Client: The target is the ribonuclease P protein component from Syntrophomonadaceae.

Target sequence: MLNRMFRISKSKDYQHTYRNGLKIPGKYLIAYISANGMGKNRFGVVASKKVGNAVKRNKAKRRLRAIARESQGKLSQGHDIVMIARQSMVGADYNRIEKDFYTVMKKARLC

Starting nanobody, numbered sequentially along the chain: DVQLQASGGGSVQAGGSLRLSCVASQNLSDSVFMGWYRQVPGSQRERVALIHADITNYAGSVEGRFTISRDNAKNSIYLQMNNLKPEDSAVYYCRARGSRDYWGQGTQVTVSS

The two are predicted to dock like this:
């Protein structure tokens, strides 16, 4: 699991990323990425009711957090990264979602 | 340690054009976000345009009139400002942000009616 210091926890920081970040859509997720001026990356995960019920949303969030945790050390630092689960993520293989994440990060030049 | 030098400001009549340049003192990582902000005295700096990985983001008030571009070989970004309005008069600042946050000194743009 992601350490709390690597999570976006404040509503204002999510709003800043939506407003002043770059939107990069993938097949299974959408990333909003902003520069945070810190020496570390921070991650936020979002699953709306479009993903499904609470069980499906919680599973989607856990999978995105796991991918983010395993990405530590593989990405350029200094970014707030909000990942929004798409409905297509439901039922998809973890490996396919992870590949999509890195495709999105490469488009953002974070790897 | 990184310095940003903005230039290209000046006075122009409404409807005119200006091109701003911002040069970084050294190569910046591909992960660094670059952009233009502007400030009228007594107000906060407002975002004008951002560029990263050929993806751009514009303030609504300038969309369609302003174009941000990047030349990595020259460590530079540009802001082409067309169809300028008096409301565009401000000091324009370039910014580079990643793990650290750098601002240029600014360049004055004045648009007369």
């Amino acid at each position: 699991m992601l350490n709390r210091m690597f999570r976006i926890s404040k509503s204002k920081d999510y709003q800043h990323t939506y407003r002043n970040g770059l939107k990069i859509p993938g097949k299974y997720l959408i990333a909003y990425i902003s520069a945070n001026g810190m020496g570390k990356n921070r991650f936020g995960v979002v699953a709306s009711k479009k993903v499904g019920n609470a069980v499906k949303r919680n599973k989607a969030k856990r999978r995105l957090r796991a991918i983010a945790r395993e990405s530590q050390g593989k990405l350029s630092q200094g970014h707030d990264i909000v990942m929004i689960a798409r409905q297509s993520m439901v039922g998809a293989d973890y490996n396919r979602i992870e590949k999509d994440f890195y495709t999105v990060m490469k488009k953002a030049r974070l790897c | 340690d990184v310095q940003l030098q903005a230039s290209g400001g000046g006075s122009v009549q409404a409807g005119g054009s200006l091109r701003l340049s911002c040069v970084a003192s050294q190569n910046l990582s591909d992960s660094v976000f670059m952009g233009w902000y502007r400030q009228v005295p007594g107000s906060q700096r407002e975002r004008v345009a951002l560029i990263h990985a050929d993806i751009t983001n514009y303030a609504g008030s300038v969309e369609g009139r302003f174009t941000i571009s990047r030349d990595n070989a020259k460590n530079s970004i540009y802001l082409q400002m067309n169809n300028l309005k008096p409301e565009d008069s401000a000091v324009y600042y370039c910014r580079a942000r990643g793990s650290r946050d750098y601002w240029g000194q600014g360049t004055q743009v004045t648009v007369s009616s």

Consultant: All the structures and binding outcomes we discuss are computed, and none is measured.

Client: The binder's A53, in CDR2, rests against the target's R109. What does A53S do?

Consultant: It comes out behind the starting design in the prediction, with no reliable placement on the target. A polar hydroxyl may suit this contact less well than a plain methyl.

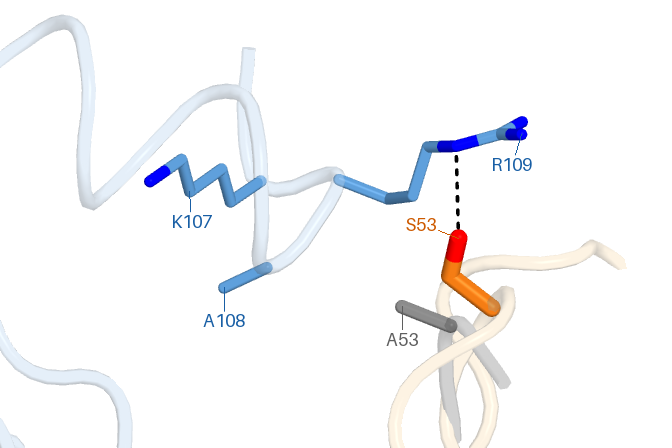
A53S beside the target's K107, A108 and R109, with the old side chain gray, the new one orange and target residues blue. Dashes in these pictures mark polar contacts in a single prediction; the text goes by what most predictions agree on, which may be fewer bonds.

Client: And A53V, at that same contact with R109?

Consultant: This too comes out behind in the prediction. The binding mode is uncertain, so no contacts explain why. The starting design remains the incumbent, our best so far.

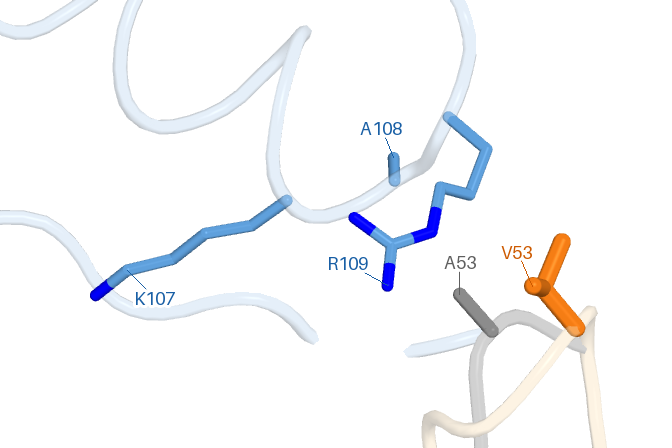
A53V with the target's K107, A108 and R109.

Client: S99 in CDR3 only grazes the target's G37, M38, G39, Q77 and G78. How does S99V fare?

Consultant: The prediction puts it behind, without a settled position. A branched, greasy side chain may fit poorly beside these glycine-rich stretches.

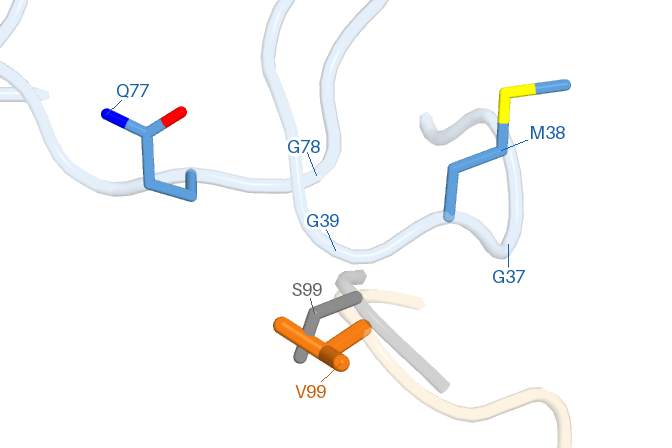
S99V near the target's G37, M38, G39, Q77 and G78.

Client: What about S31H, F33M and L50N together? In CDR1, S31 hydrogen-bonds through its backbone to the target's H79, and F33 lies against the target's L22, I33, S34, A35 and H79. L50, in CDR2, brushes the target's N20.

Consultant: The variant comes out behind in the prediction and cannot be placed with confidence. Losing the aromatic ring is a plausible cost, but any of the mutations could be responsible.

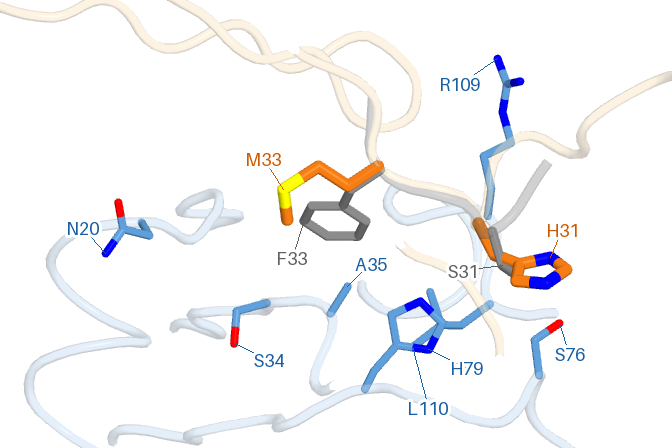
F33M and S31H, with the variant laid onto the earlier design's pose, near the target's N20, S34, A35, H79 and R109.

Client: Take I55V, G98V and S99D. I55 in CDR2 contacts the target's L22 and I24, G98 in CDR3 makes a backbone-to-backbone hydrogen bond with the target's G37, and S99 has its glancing contacts.

Consultant: Behind again in the prediction, with no dependable structure of the complex. Valine offers less nonpolar surface than isoleucine and less backbone freedom than glycine, though these effects cannot be separated here.

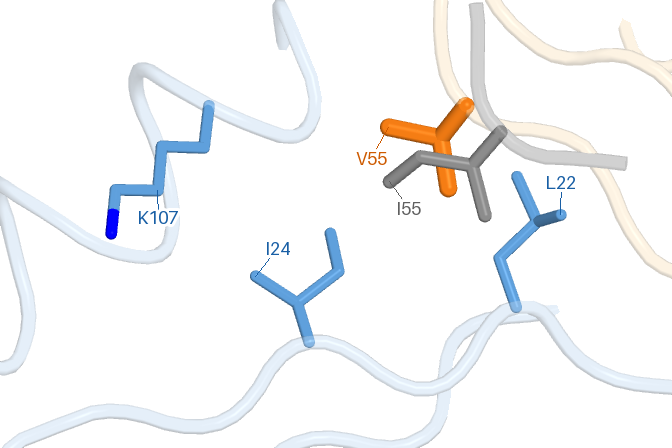
I55V beside the target's L22, I24 and K107.

Client: How about F33Y with T56A? F33 covers the target patch around L22 and H79, while T56 in CDR2 just reaches L22.

Consultant: This pair comes out ahead in the prediction and becomes the incumbent. The binder's Y33 keeps the ring's contacts and adds a hydrogen bond to H79, while A56 makes no lasting contact. The binder's L50 settles against the target's G21 and L22, and framework R47 switches its hydrogen bond from N20 to the G21 backbone. The bonds from S31 to H79 and N57 to G21 disappear. Tyrosine's added hydroxyl is an appealing explanation, but the credit belongs to the pair.

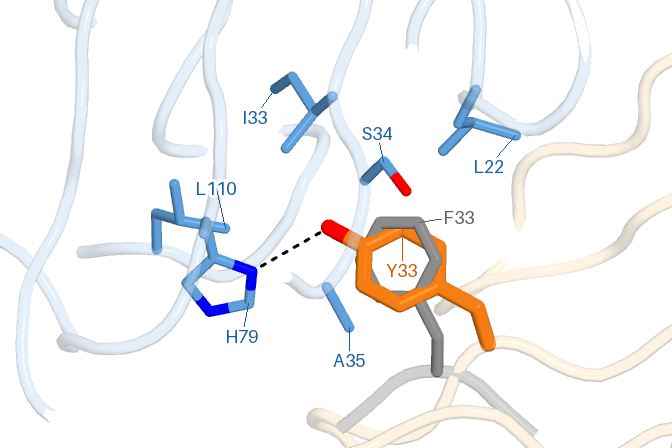
F33Y among the target's L22, I33, S34, A35, H79 and L110.

Client: R97 in CDR3 hydrogen-bonds to the backbone of the target's A35. What happens with R97H?

Consultant: It comes out level in the prediction, so the incumbent stays. Histidine makes the same bond, suggesting that this contact does not need arginine's length or charge.

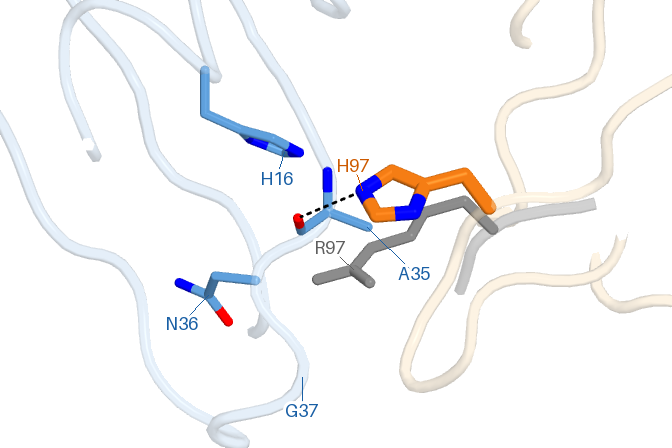
R97H with the target's H16, A35, N36 and G37.

Client: And A53V on the current incumbent, where alanine still touches the target's R109?

Consultant: Here it comes out ahead in the prediction and is carried forward. V53 leans on R109, as does the binder's I55, and R97 gains contact and a hydrogen bond with the target's H16. Meanwhile Y33 loses the target's L22, H52 stops pressing against A108, and I55 leaves I24. Valine may cover more of arginine's hydrocarbon stem. Since it trailed earlier, that benefit seems to depend on the setting that F33Y and T56A provide.

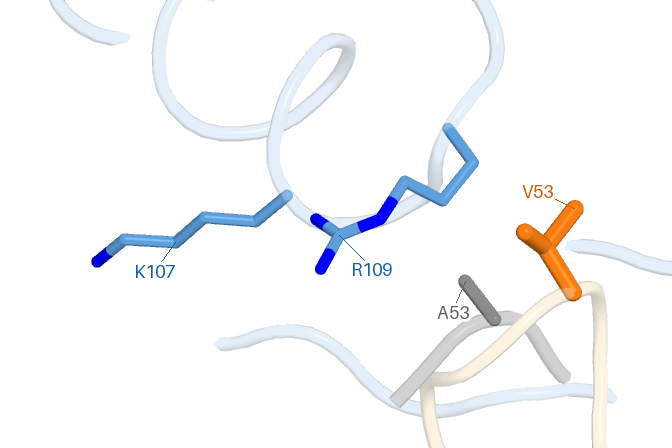
A53V beside the target's K107 and R109.

Client: Next door in CDR2, D54 forms a salt bridge with the target's R109. What does D54G do?

Consultant: It comes out far behind in the prediction, with no trustworthy binding position. Glycine removes the negative charge paired with R109 and may also loosen the loop. With only this mutation present, D54 looks important.

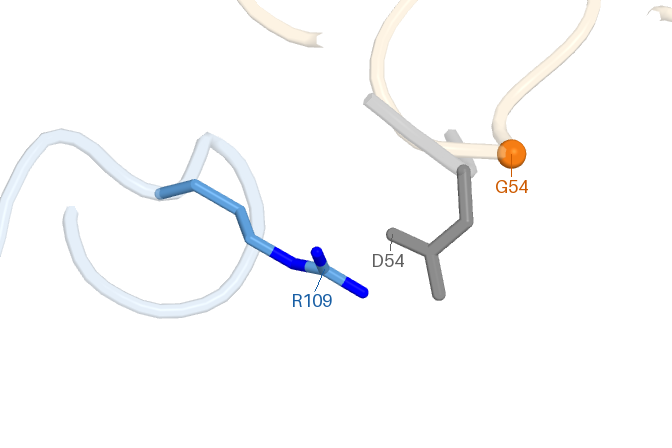
D54G next to the target's R109.

Client: Consider V32T, M34L and N57Q. V32 and M34 in CDR1 have no consistent contact with the target. N57 in CDR2 lies against the target's L22 and K23 and hydrogen-bonds to the K23 backbone.

Consultant: The prediction places this variant ahead, making it the incumbent. Q57 keeps the L22 contact and the bond, though it no longer otherwise rests on K23. T32 and L34 also lack steady target contacts. The binder's Y33 regains L22 while I55 loses it. The CDR1 mutations might reposition the tyrosine indirectly, but no variant isolates the cause.

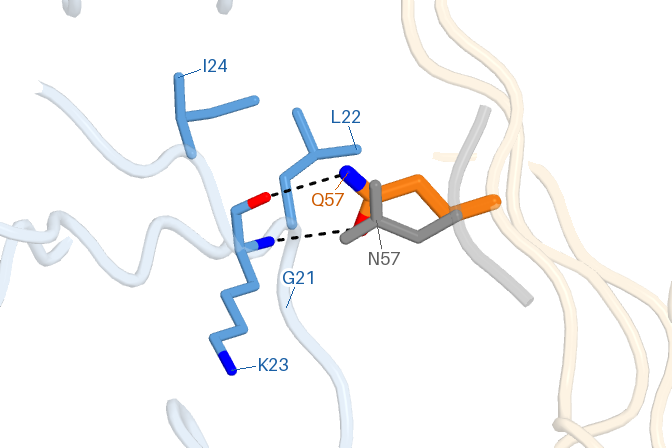
N57Q along the target's G21, L22, K23 and I24.

Client: What of L50R, H52G and R97L? L50 lies on the target's G21 and L22. H52, also in CDR2, touches L22 and hydrogen-bonds to the A108 backbone. R97 rests on A35 and bonds to its backbone.

Consultant: Together they come out far behind in the prediction, and no clear binding mode emerges. The variant puts a charge beside nonpolar L22, strips away a ring and removes hydrogen-bonding side chains. Any of these could hurt.

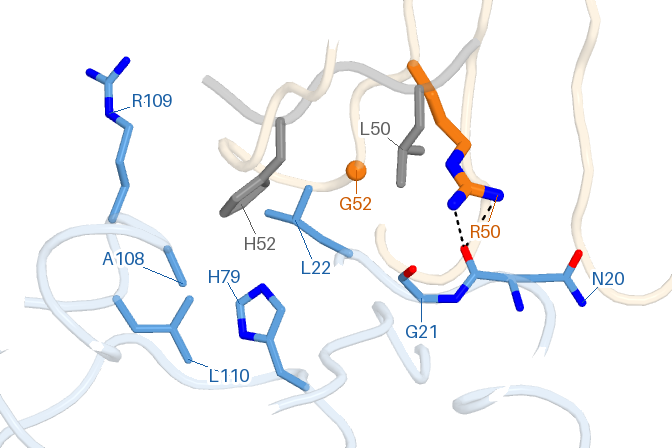
L50R and H52G near the target's N20, G21, L22, H79, A108 and R109.

Client: Suppose H52F alone replaces that histidine, with its L22 contact and its bond to A108?

Consultant: The prediction has it about even, and the incumbent is unchanged. F52 cannot make the bond, but touches the target's L22 and H79, while the binder's I55 picks up L22 and A108. The added packing may offset the lost bond.

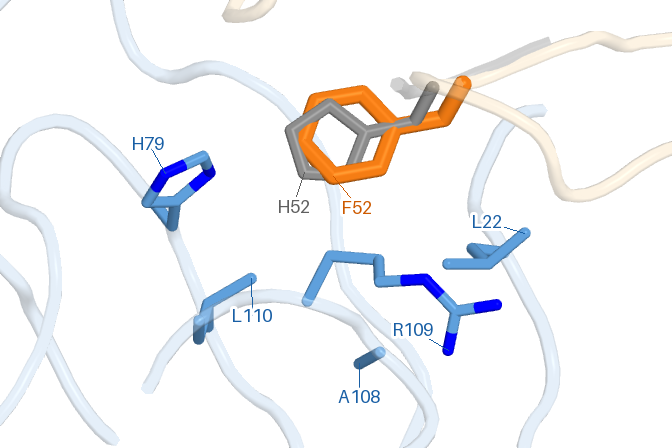
H52F among the target's L22, H79, A108, R109 and L110.

Client: How does R97H fare on this incumbent, where arginine both touches the target's A35 and bonds to its backbone?

Consultant: It now comes out ahead in the prediction and takes over as the incumbent. H97 stays against A35 but lacks the hydrogen bond, so the contacts do not explain the gain. Shedding positive charge near a basic target might help, but the earlier tie shows that any benefit depends on the rest of the binder.

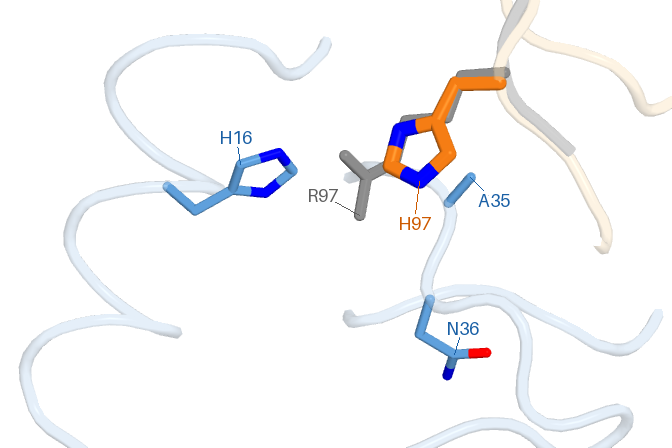
R97H beside the target's H16, A35 and N36.

Client: What about I55W with R95H? I55 now rests on the target's R109, and R95 in CDR3 skims the target's H16 and N20.

Consultant: That variant comes out far behind in the prediction, its placement unresolved. Tryptophan may be too bulky beside R109, although R95H could also contribute.

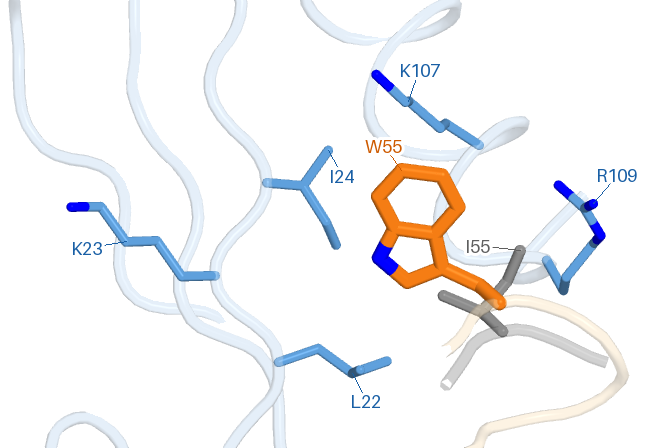
I55W near the target's L22, K23, I24, K107 and R109.

Client: L50 sits against the target's G21 and L22. What does L50I change?

Consultant: It comes out roughly level in the prediction and is not kept. I50 makes only light contact with the target's N20, G21 and L22. Close packing here seems dispensable, at least with a similar nonpolar side chain.

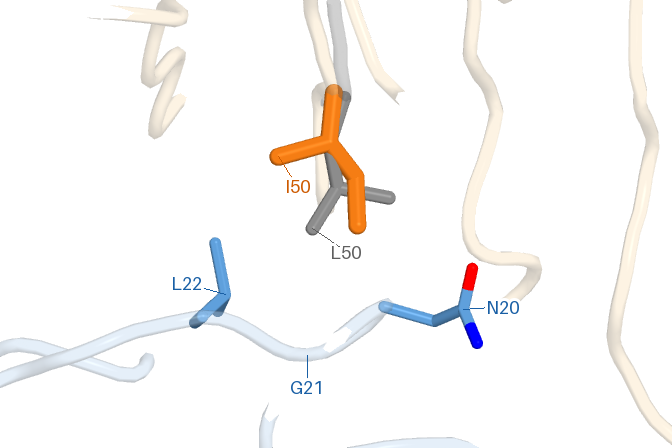
L50I beside the target's N20, G21 and L22.

Client: And V53A, reverting the valine that leans on the target's R109?

Consultant: The reversion comes out behind in the prediction, so valine stays. Alanine still reaches R109, but presumably covers less of it. This agrees with valine's advantage once F33Y and T56A are present.

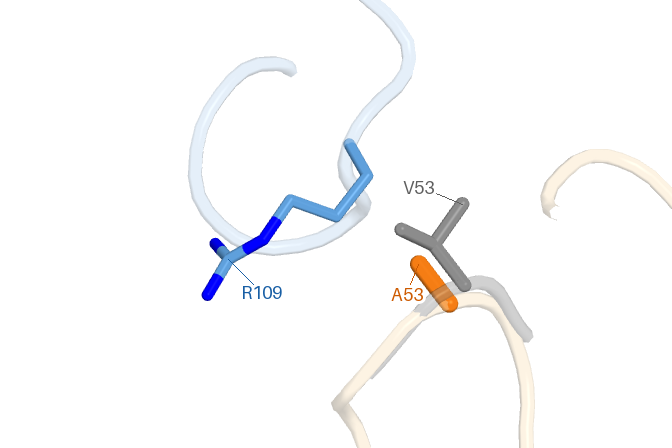
V53A next to the target's R109.

Client: Y33 lies across the target's L22, I33, S34, A35 and H79, and hydrogen-bonds to H79. How does Y33N do?

Consultant: It comes out far behind in the prediction. N33 offers only a hydrogen bond to the target's S34. The binder's I55 gains L22 and A108, and H97 bonds to H16, but H97 leaves A35, L50 leaves G21, and framework Q44 loses its bond to the target's R19. A small polar side chain apparently cannot replace the ring's broad coverage.

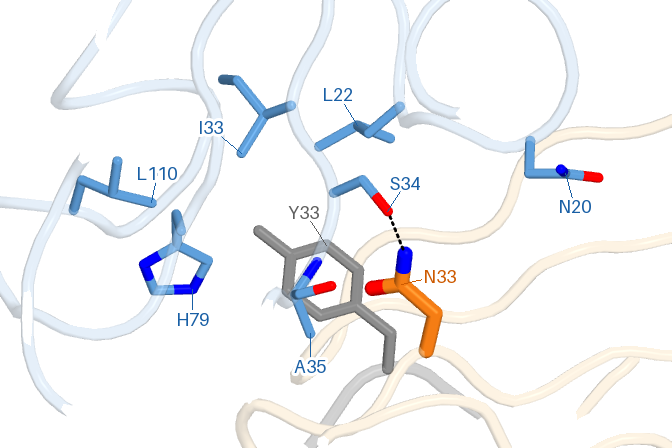
Y33N among the target's N20, L22, I33, S34, A35, H79 and L110.

Client: Which design is best overall?

Consultant: The incumbent carrying V32T, F33Y, M34L, A53V, T56A, N57Q and R97H. It comes out far ahead of the starting design in the prediction, with a confidently modelled interface.

Final sequence: DVQLQASGGGSVQAGGSLRLSCVASQNLSDSTYLGWYRQVPGSQRERVALIHVDIAQYAGSVEGRFTISRDNAKNSIYLQMNNLKPEDSAVYYCRAHGSRDYWGQGTQVTVSS

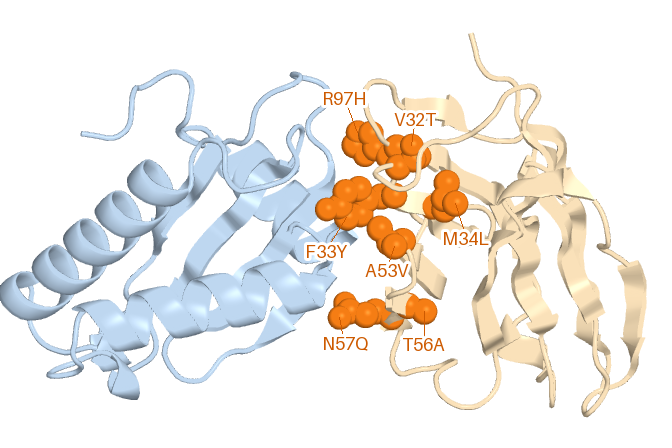
The whole final complex, with the target pale blue, the binder pale orange and the side chains that differ from the start as orange spheres.

Client: So what does this target want from a binder?

Consultant: The predictions favor an aromatic ring at binder position 33, with tyrosine covering the target's L22, I33, S34, A35 and H79 and hydrogen-bonding to H79. Around the target's R109, they favor an acidic D54 for the salt bridge, flanked by the medium-sized nonpolar V53 and I55.

The target's L22 is also covered by the binder's L50, H52 and Q57, the last of which bonds to the K23 backbone. Isoleucine serves about as well at 50, as does phenylalanine at 52. In the final setting, histidine is favored at 97, against the target's A35. The framework adds modelled hydrogen bonds, from Y37 to the target's N20, Q44 to R19, and R47 to the backbone of N20 and G21.

The predictions argue most clearly against trading the ring at 33 for a small polar residue, or the acid at 54 for glycine. Serine at 53 and valine at 99 also trail in the starting design. Tryptophan at 55, arginine at 50 and glycine at 52 are suspect, though they appear only in combinations. Preferences at 53 and 97 shift with the rest of the binder, so a mutation that trails or ties can deserve another look after other positions change.